# An antibody against a bacterial STAS domain, one substitution at a time

Target, a STAS domain-containing protein from Bacteria: MLKITRVTGTGTTTLMVSGRIRAEELPDLRRSVEAEPTRDVVLDLSEVSLVDVEVVRFLLHCEMQGIRLAHCPAYVREWMVREKRPP

Starting design, an antibody Fv with heavy and light chains, each numbered sequentially: VH: QVQLQESGGGLVQPRGSLKLSCAASGFTFDDPYSNWVRQAPGKGLEWVARIIISDGVAATYYADSVRDRFTISRDDSQSMLYLQMNNLKTEDTGIYYCVRLHGQGKTDYWGQGTTLTVSS VL: DIQLTQSPSSLAVSAGEKVTMNCKSSQNYNEGGYPFNYLAWYRQKPGQSPKLLIYWNSYRASGVPDRFTGSGSGTDFTLTISSVQAEDLAVYYCKQVDITTTFGGGTKLEIK

A model of the two together, with the target as the first chain:
């Protein structure tokens, strides 16, 4: 189950993302990031347990577009590297 | 004042090499996302390369037209971005802009450009 | 790679008129796990570097006048200038980011 906790600092909002993230939960995550148009967003992934391929692609695109990923689990980072190459 | 200044452009023969530099001044440069964008004479904008610093590690990305010929790099201790260009072709001719993202794309900074001409 | 097609390639209007220009993407951002519509609009005045006008499809960059509005979704995006002024003479580019970055071919705006 996806849980998002917002921690607001000076100029930065950290979204603490926890639990299992599946493709059907991406709209909620997307909306949480979009709610911060005047602040820099960081996605903290330290409490993420499981992701699927659509979530990995989402995280890759987030990073490509300037959203920082903090504490990304090693297996997720490795999977993102594999998804970086076009089919 | 925040400024990006490109340098190192000039006239080069085909198959030659050249290294472009971009110096940042006017603020502490902590942005992890840097790009080179070029513009051929009378033409539109074309993205060339990107470097991202993530968790202290650099990842580089290139347009197909320059892959294996161009290398992007940066030196954060000197606030410098570089583009090493090898095996130059006449179609590489244009103005090269240094572009740095700020605020996750809500603002960006562009240099004034440096001109590369590749001609025999 | 994403392809961006801008239309029209050029147009001329009188000061005070409303201008609409379009950008069509080969990729539907509502598909394929894309996080956001990160479409941006840039203005390049003659002899100058490009300047960011619109980020994230519809947000105005700092210092950009209210007459500039970005909108759209899916594959079809629009930049609107509600009342064109003389200083709006420029070429306008859309941009999208995937693994690579793509610019549209540009729309040249002339003032009669």

Every structure and every effect on binding described here is computed by a prediction model; none has been measured in a laboratory.

## Light G33A

The first candidate changes one residue in CDR-L1 of the light chain. G33 has no side chain and makes only loose contact with the target's E54, R57 and F58. Alanine adds a single methyl group.

The substitution is predicted to be neutral, so the starting design remains the best design so far. A33 now rests against R57 and F58. On the heavy chain, K106 gains contact with T38 but loses its hydrogen bond to the backbone of E36, and Y33 loses its packing against E63. The small gain in surface may simply be offset by these losses.

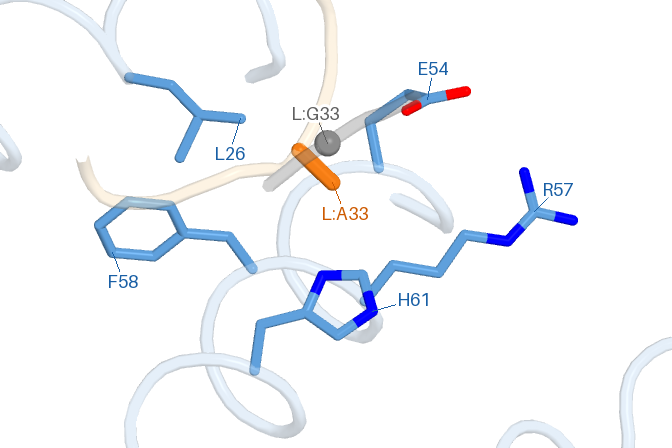
Close-up of light G33A, with the old side chain gray, the new one orange and the target's L26, E54, R57, F58 and H61 blue. Throughout, dashed lines are the polar contacts of just the one model drawn; a bond that most other predictions lack is treated as absent in the text.

## Heavy Q104K and light I99D

This candidate changes both chains. Heavy Q104, in CDR-H3, lies against the target's D40, V41, G66 and I67, and its side chain hydrogen-bonds to the backbone of V41 and G66. Light I99, in CDR-L3, sits against L60.

Predicted binding is weaker, and the starting design is kept. K104 is left with slight contact to G11 and D40, while D99 loses L60 and lies near M64 and R85 instead. Heavy K106 also loses its hydrogen bonds to the backbone of E36 and R39. A likely reason is that both new side chains are charged where the old ones met largely nonpolar surface, though the pair can't be separated.

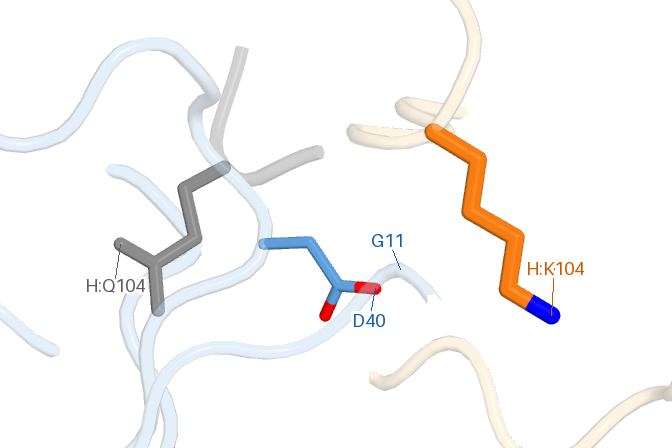
Close-up of heavy Q104K, with the old binder laid onto the new pose and the target's G11 and D40 drawn.

## Heavy D55N and light G33A

Light G33A returns, now with a CDR-H2 substitution. Heavy D55 forms a salt bridge with the target's R77. Asparagine is nearly the same size but carries no charge.

The calculation sees no real difference, and the starting design stays in place. N55 gives up the salt bridge and only grazes L69. Light A33 lies against R57, and its backbone hydrogen-bonds to H61. Since G33A alone was also neutral, the charge at heavy 55 seems to contribute little to predicted affinity here, perhaps because the salt bridge is exposed to water.

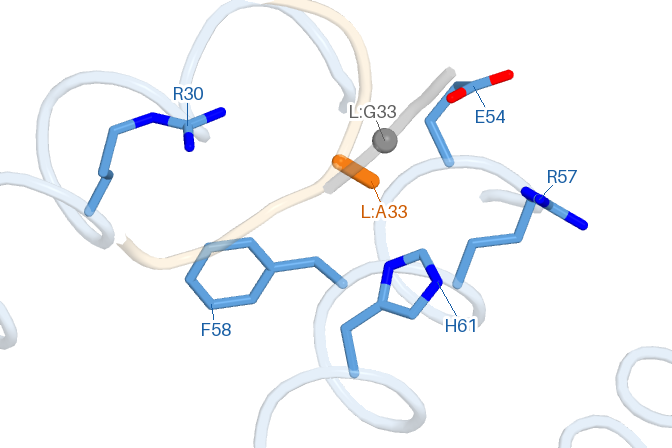
Close-up of light G33A in the candidate that also carries heavy D55N, with the target's R30, E54, R57, F58 and H61 drawn.

## Heavy Q104F, heavy K106R and light F36M

Three residues change together. Heavy Q104 has the contacts described above. Heavy K106, also in CDR-H3, hydrogen-bonds to the backbone of E36 and R39 and lies against P37. Light F36, in CDR-L1, sits against R30, V33 and E34.

This combination is disfavored by the calculation and is not carried forward. F104 touches only D40. R106 bonds to the backbone of P37 and rests against T38, and M36 makes just passing contact with R30, E34 and Q65. The aromatic ring at heavy 104 finds little nonpolar surface in this pose, but the weaker prediction can't be assigned to any one of the three.

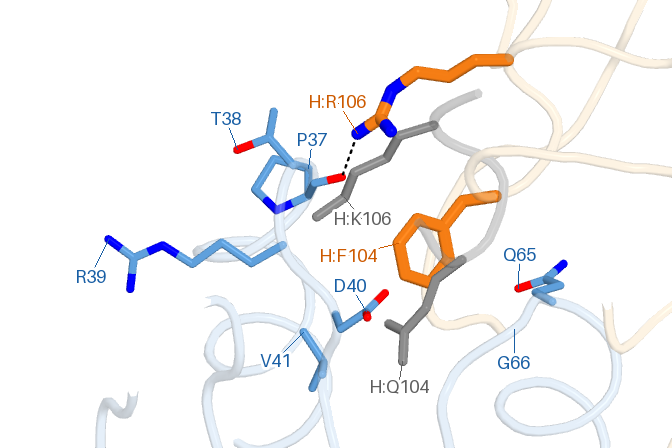
Close-up of heavy Q104F and K106R, with the target's P37, T38, R39, D40, V41, Q65 and G66 drawn.

## Heavy D55L and heavy G103D

Here heavy D55, the partner of R77, becomes leucine, which is nonpolar. In the same chain G103, a CDR-H3 glycine lightly touching the target's D40, becomes aspartate.

Predicted affinity falls sharply, and the starting design is retained. The model can't place this candidate on the target with any confidence, so there are no new contacts to interpret. One plausible contributor is repulsion between D103 and the target's own acid at D40, but D55L might equally be involved.

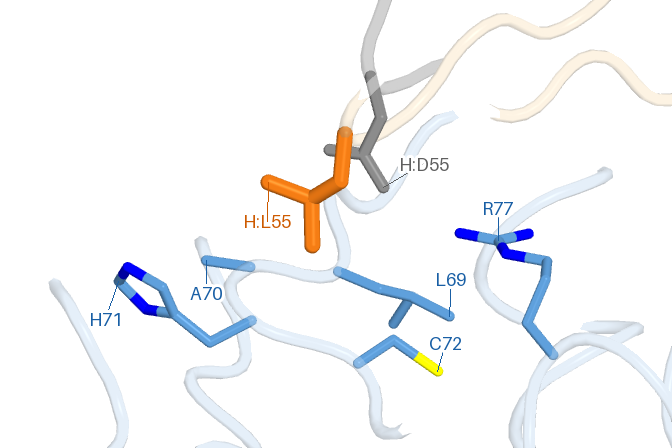
Close-up of heavy D55L, with the target's L69, A70, H71, C72 and R77 drawn.

## Light Y55F

Light Y55 is a framework residue whose hydroxyl group hydrogen-bonds to the backbone of the target's P37. Phenylalanine keeps the ring and removes that hydroxyl.

The exchange is predicted to be neutral, and the best design so far is unchanged. F55 stays beside P37 with only light contact, and no other contact changes. This suggests that the lost hydrogen bond is worth little in the model.

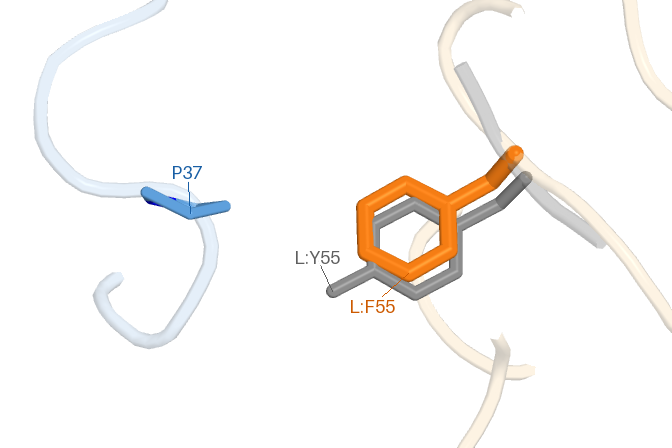
Close-up of light Y55F, with the target's P37 drawn.

## Heavy T107F

Heavy T107 sits late in CDR-H3 and has no steady contact with the target. The substitution replaces a small polar side chain with a large aromatic one.

Predicted binding is stronger, and this candidate becomes the best design so far. F107 doesn't touch the target either. The changes appear nearby: heavy Q104 trades its contacts with D40 and V41 for a hydrogen bond to the backbone of R39, heavy G105 pairs backbone to backbone with Q65, and heavy S54 bonds to the backbone of L69. F107 may help shape the loop from within the antibody, but the contacts don't establish that.

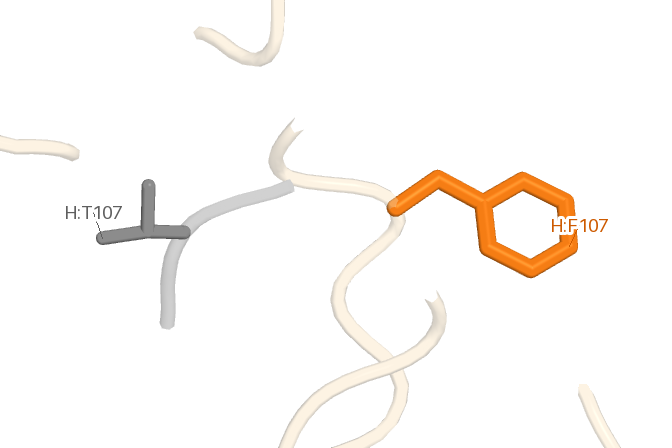
Close-up of heavy T107F, with the old binder laid onto the new pose and no target residue near enough to be drawn.

## Heavy Y33S, heavy G103D and light F36Y

Now building on T107F, this candidate makes three changes. Heavy Y33, in CDR-H1, lies against the target's E63 and G66 and hydrogen-bonds to the backbone of E63 and I67. Heavy G103 lightly touches D40 and G66. Light F36 rests against R30, V33, E34, F58 and I67, with its backbone bonded to Q65.

The combination is predicted to be strongly deleterious, and the T107F design is kept. Again the model offers no trustworthy placement. Heavy G103D is shared with the earlier candidate that ended this way, which makes an added acid near D40 a reasonable suspect, but it has never been tested alone.

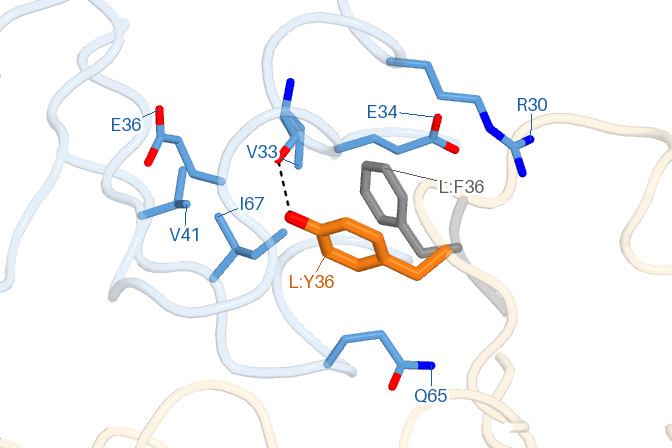
Close-up of light F36Y, with the target's R30, V33, E34, E36, V41, Q65 and I67 drawn.

## Heavy H102R and heavy Q104F

Two CDR-H3 residues change. Heavy H102 brushes the target's D40, Q65 and G66. Heavy Q104 now has only its hydrogen bond to the backbone of R39.

The pair is favored by the calculation and becomes the new best design so far. R102 forms a salt bridge with D40, pairing opposite charges. F104 settles against V33, E34, P37, V41 and I67, and its backbone pairs with that of Q65. The same phenylalanine found only D40 in the earlier triple change, so its value seems to depend on how the loop is placed. How much each substitution contributes remains unknown.

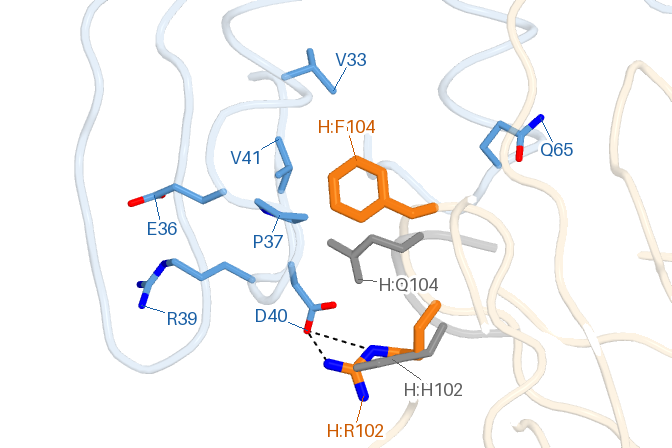
Close-up of heavy H102R and Q104F, with the target's V33, E36, P37, R39, D40, V41 and Q65 drawn.

## Heavy R50K and heavy S54Q

Both residues are in CDR-H2. Heavy R50 lightly touches the target's M64. Heavy S54 hydrogen-bonds to R77 and to the backbone of L69. Lysine keeps the positive charge, and glutamine is a longer polar residue.

Predicted affinity is essentially level, so the previous design continues. K50 behaves much as R50 did. Q54 keeps both hydrogen bonds and adds contact with L69 and R77. That extra surface brings no predicted benefit, and the contacts don't say why.

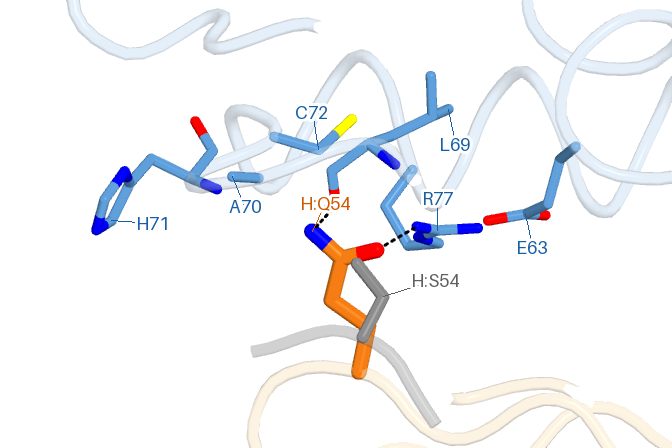
Close-up of heavy S54Q, with the target's E63, L69, A70, H71, C72 and R77 drawn.

## Heavy P32Y, heavy Y33N and light F36L

Heavy P32, in CDR-H1, rests against the target's R68. Its neighbor Y33 lies against E63, G66 and R68 and hydrogen-bonds to the backbone of E63, I67 and R68. Light F36 sits against R30, F58, H61 and C62, with a backbone hydrogen bond to H61.

Together these substitutions are predicted to be beneficial, and the candidate becomes the best design so far. Y32 and N33 make only light contact, near D40 and near E63 and G66. However, neighboring heavy D31 gains a salt bridge with R68. Light L36 keeps its nonpolar contacts, adds Q65 and moves its backbone bond there, while light Y34 now bonds to R57. The new charge pairing at R68 may help, but no single substitution can be credited.

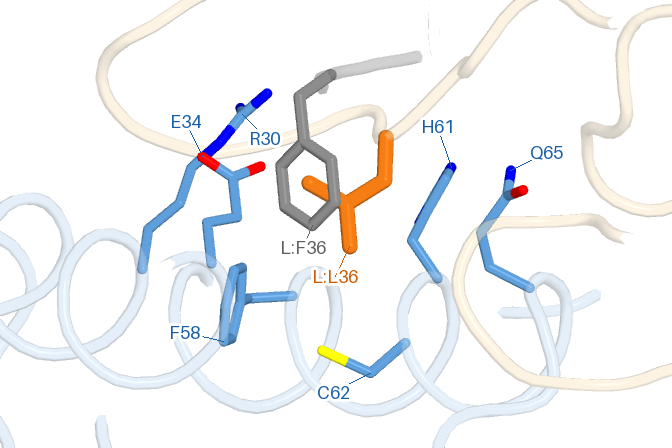
Close-up of light F36L, with the target's R30, E34, F58, H61, C62 and Q65 drawn.

## Heavy I52F

Heavy I52, in CDR-H2, lies against the target's E63 and M64. Phenylalanine is also nonpolar, but larger and flat.

Predicted binding is weaker, and I52 is kept. F52 touches the same two residues, and heavy D55 regains a salt bridge with R77. On the light chain, though, the backbone bond from N30 to R30 and the hydrogen bond from Y34 to R57 disappear. The bulkier ring may be a poorer fit beside M64.

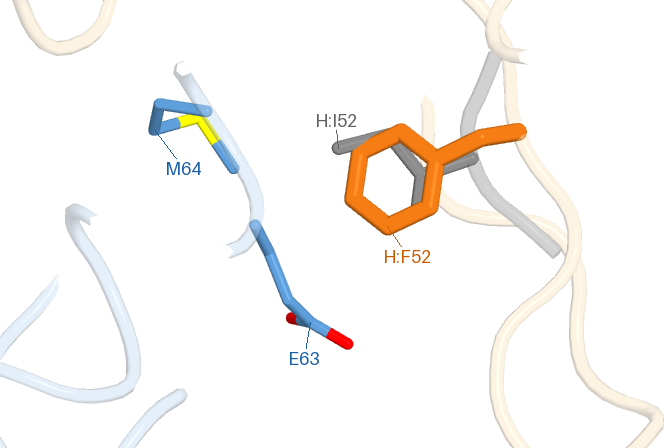
Close-up of heavy I52F, with the target's E63 and M64 drawn.

## Light Y34D and light Y55L

Light Y34, in CDR-L1, lies against the target's E54, R57 and H61 and hydrogen-bonds to E54 and R57. Light Y55 bonds to the backbone of P37. Both tyrosines lose their rings here.

The calculation strongly disfavors this candidate, and the best design so far stands. D34 is left with faint contact to R30, and L55 only skims P37. Light L36 also loses H61, and light V97 loses M64. A short acid can't replace the broad aromatic surface of Y34, which probably matters, though Y55L may contribute too.

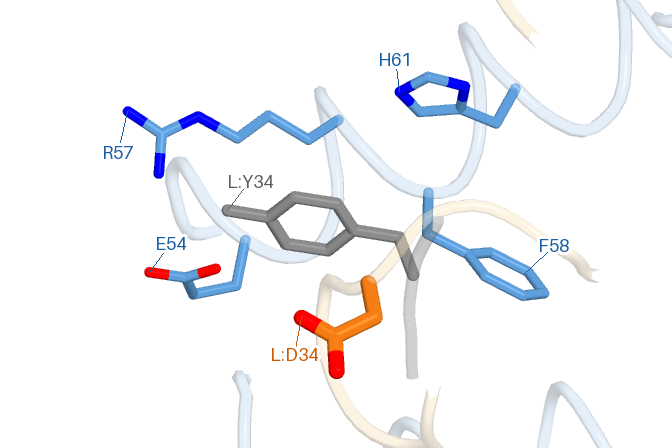
Close-up of light Y34D, with the target's E54, R57, F58 and H61 drawn.

## Heavy F104V

Heavy F104, now established in CDR-H3, rests against the target's V33, E34, P37, V41 and I67, and its backbone pairs with that of Q65. Valine is nonpolar too, but much smaller.

This single change brings a large drop in predicted affinity, and F104 stays. V104 reaches only Q65 and I67. The likely reason is size: valine can't cover the surface that phenylalanine does.

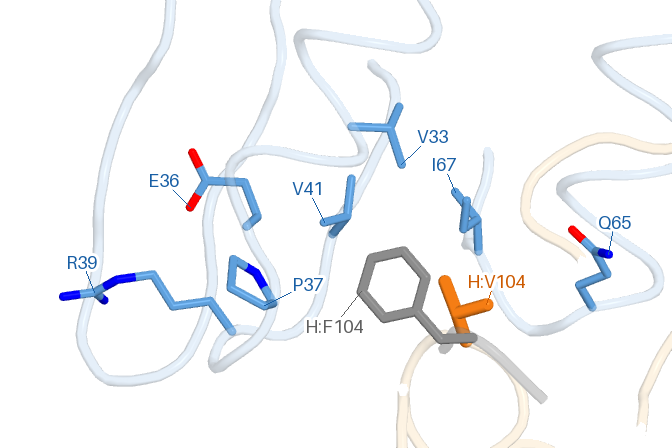
Close-up of heavy F104V, with the target's V33, E36, P37, R39, V41, Q65 and I67 drawn.

## Heavy G105V and light Y34R

Heavy G105, next to F104, pairs backbone to backbone with the target's Q65. Light Y34 has the E54, R57 and H61 contacts described above. One substitution adds a branched side chain, and the other exchanges a ring for a long positive charge.

Predicted binding is far weaker, and neither change is adopted. The model has no confident placement for this candidate. R34 would sit near the target's R57, where like charges repel, but G105V could be just as responsible.

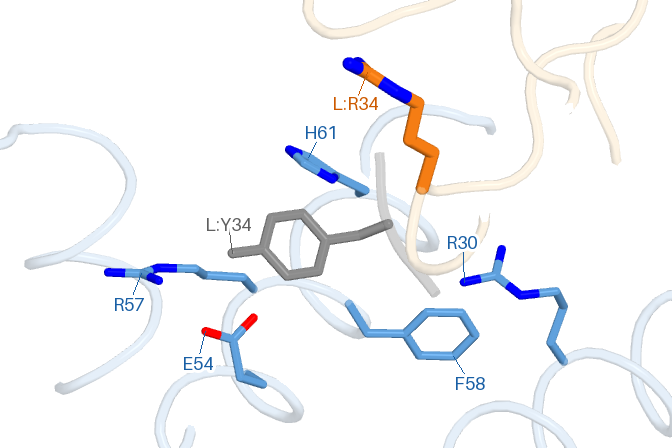
Close-up of light Y34R, with the target's R30, E54, R57, F58 and H61 drawn.

## Heavy F104Y

Position 104 of the heavy chain changes once more, from the phenylalanine just described to tyrosine, which keeps the ring and adds a hydroxyl.

The result is predicted to be neutral, and F104 remains. Y104 lies against E34, P37 and I67, keeps its backbone pairing with Q65 and gains a hydrogen bond to the backbone of V33, while its contact with V41 goes. With the ring's bulk preserved, one gain and one loss may roughly cancel.

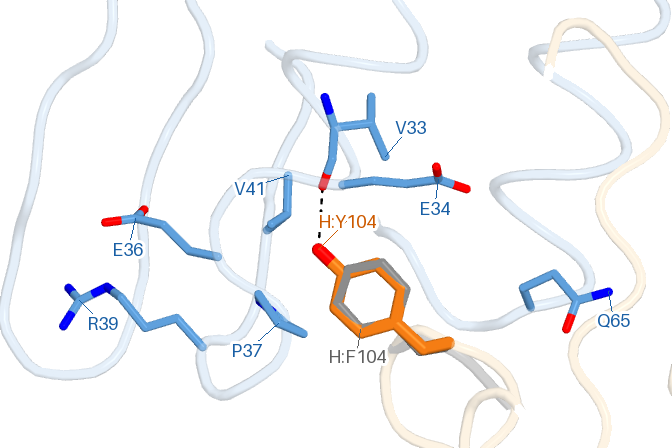
Close-up of heavy F104Y, with the target's V33, E34, E36, P37, R39, V41 and Q65 drawn.

## Heavy S54V

In the best design so far, heavy S54 hydrogen-bonds to the target's E63 and R77. Valine is similar in size but nonpolar.

Predicted affinity falls, so S54 is kept. V54 still lies against R77 but can't make side-chain hydrogen bonds. Heavy D55 also loses its bonds to the backbone of H71 and C72. Lost polarity is the likely cause, consistent with the neutral result when glutamine stood here.

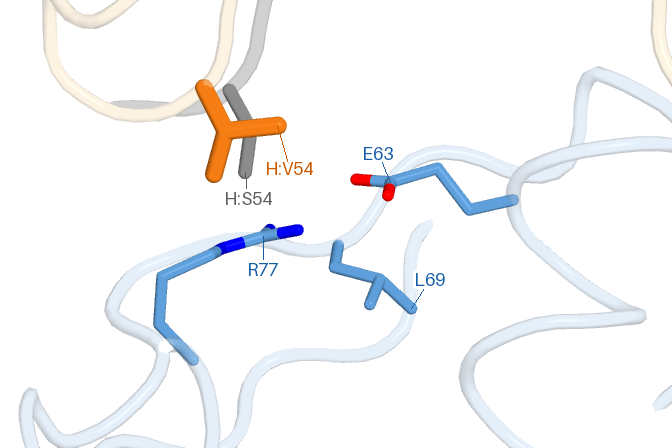
Close-up of heavy S54V, with the target's E63, L69 and R77 drawn.

## Light P35K

Light P35, in CDR-L1, rests against the target's H61. Lysine is longer, flexible and positively charged.

The calculation rates the two about equal, and P35 stays. K35 keeps H61, and its backbone gains a hydrogen bond to R30. Elsewhere, heavy F104 loses V33 and light Y34 loses its bond to R57. These changes may balance out.

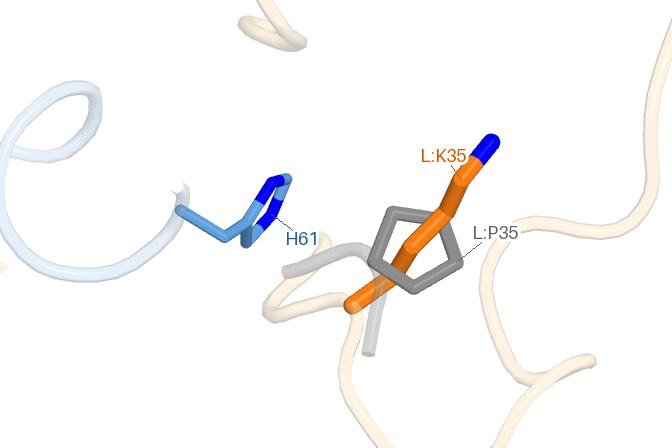
Close-up of light P35K, with the target's H61 drawn.

## The final design

The best design overall is the one that gained heavy P32Y, heavy Y33N and light F36L, on top of heavy T107F, H102R and Q104F. Its predicted binding is far stronger than that of the starting design, and its modelled interface is confident.

Final design: VH: QVQLQESGGGLVQPRGSLKLSCAASGFTFDDYNSNWVRQAPGKGLEWVARIIISDGVAATYYADSVRDRFTISRDDSQSMLYLQMNNLKTEDTGIYYCVRLRGFGKFDYWGQGTTLTVSS VL: DIQLTQSPSSLAVSAGEKVTMNCKSSQNYNEGGYPLNYLAWYRQKPGQSPKLLIYWNSYRASGVPDRFTGSGSGTDFTLTISSVQAEDLAVYYCKQVDITTTFGGGTKLEIK

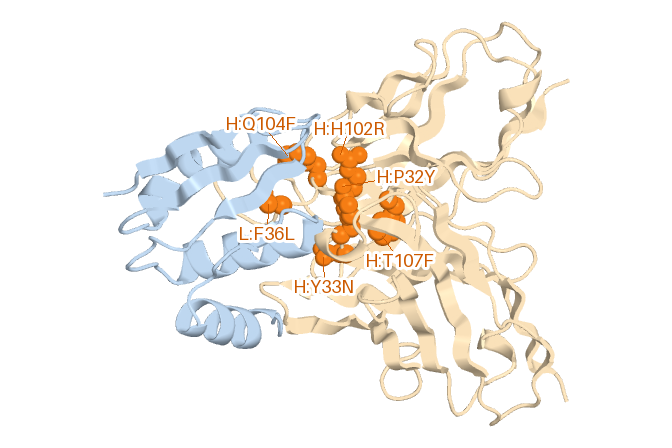
The whole final complex, with the target pale blue, the binder pale orange and the side chains that differ from the start shown as orange spheres.

## What this target wants from a binder

The predictions favor a large aromatic residue at heavy 104, set against the target's V33, E34, P37 and I67. Phenylalanine and tyrosine serve about equally well there, and valine is far too small. The ring also needs the right loop placement, since phenylalanine arrived in one weaker combination before it appeared in a stronger one.

Around it, charge should complement the target. Heavy R102 faces D40 and heavy D31 faces R68, both in candidates predicted to improve, though neither pairing was isolated. An acid at heavy 103, close to D40, is best avoided: both candidates carrying it did very badly, always alongside other changes.

In CDR-H2, heavy 54 calls for a polar side chain that can reach R77, and heavy 52 prefers isoleucine to phenylalanine. Losing the charge at heavy 55 looked harmless in the early design, while leucine there remains unresolved.

On the light chain, tyrosine at 34 is the safest choice beside E54, R57 and H61. Aspartate and arginine both appeared in much weaker candidates, each with a second change. Leucine at 36 suits the patch formed by F58, H61 and C62, at least in the company it arrived in. Positions 33 and 35 tolerate the changes tried, and 55 accepts phenylalanine as readily as tyrosine.

Finally, heavy T107F is a reminder to look beyond direct contacts. It improved the prediction alone without touching the target, for reasons the model's contacts leave open.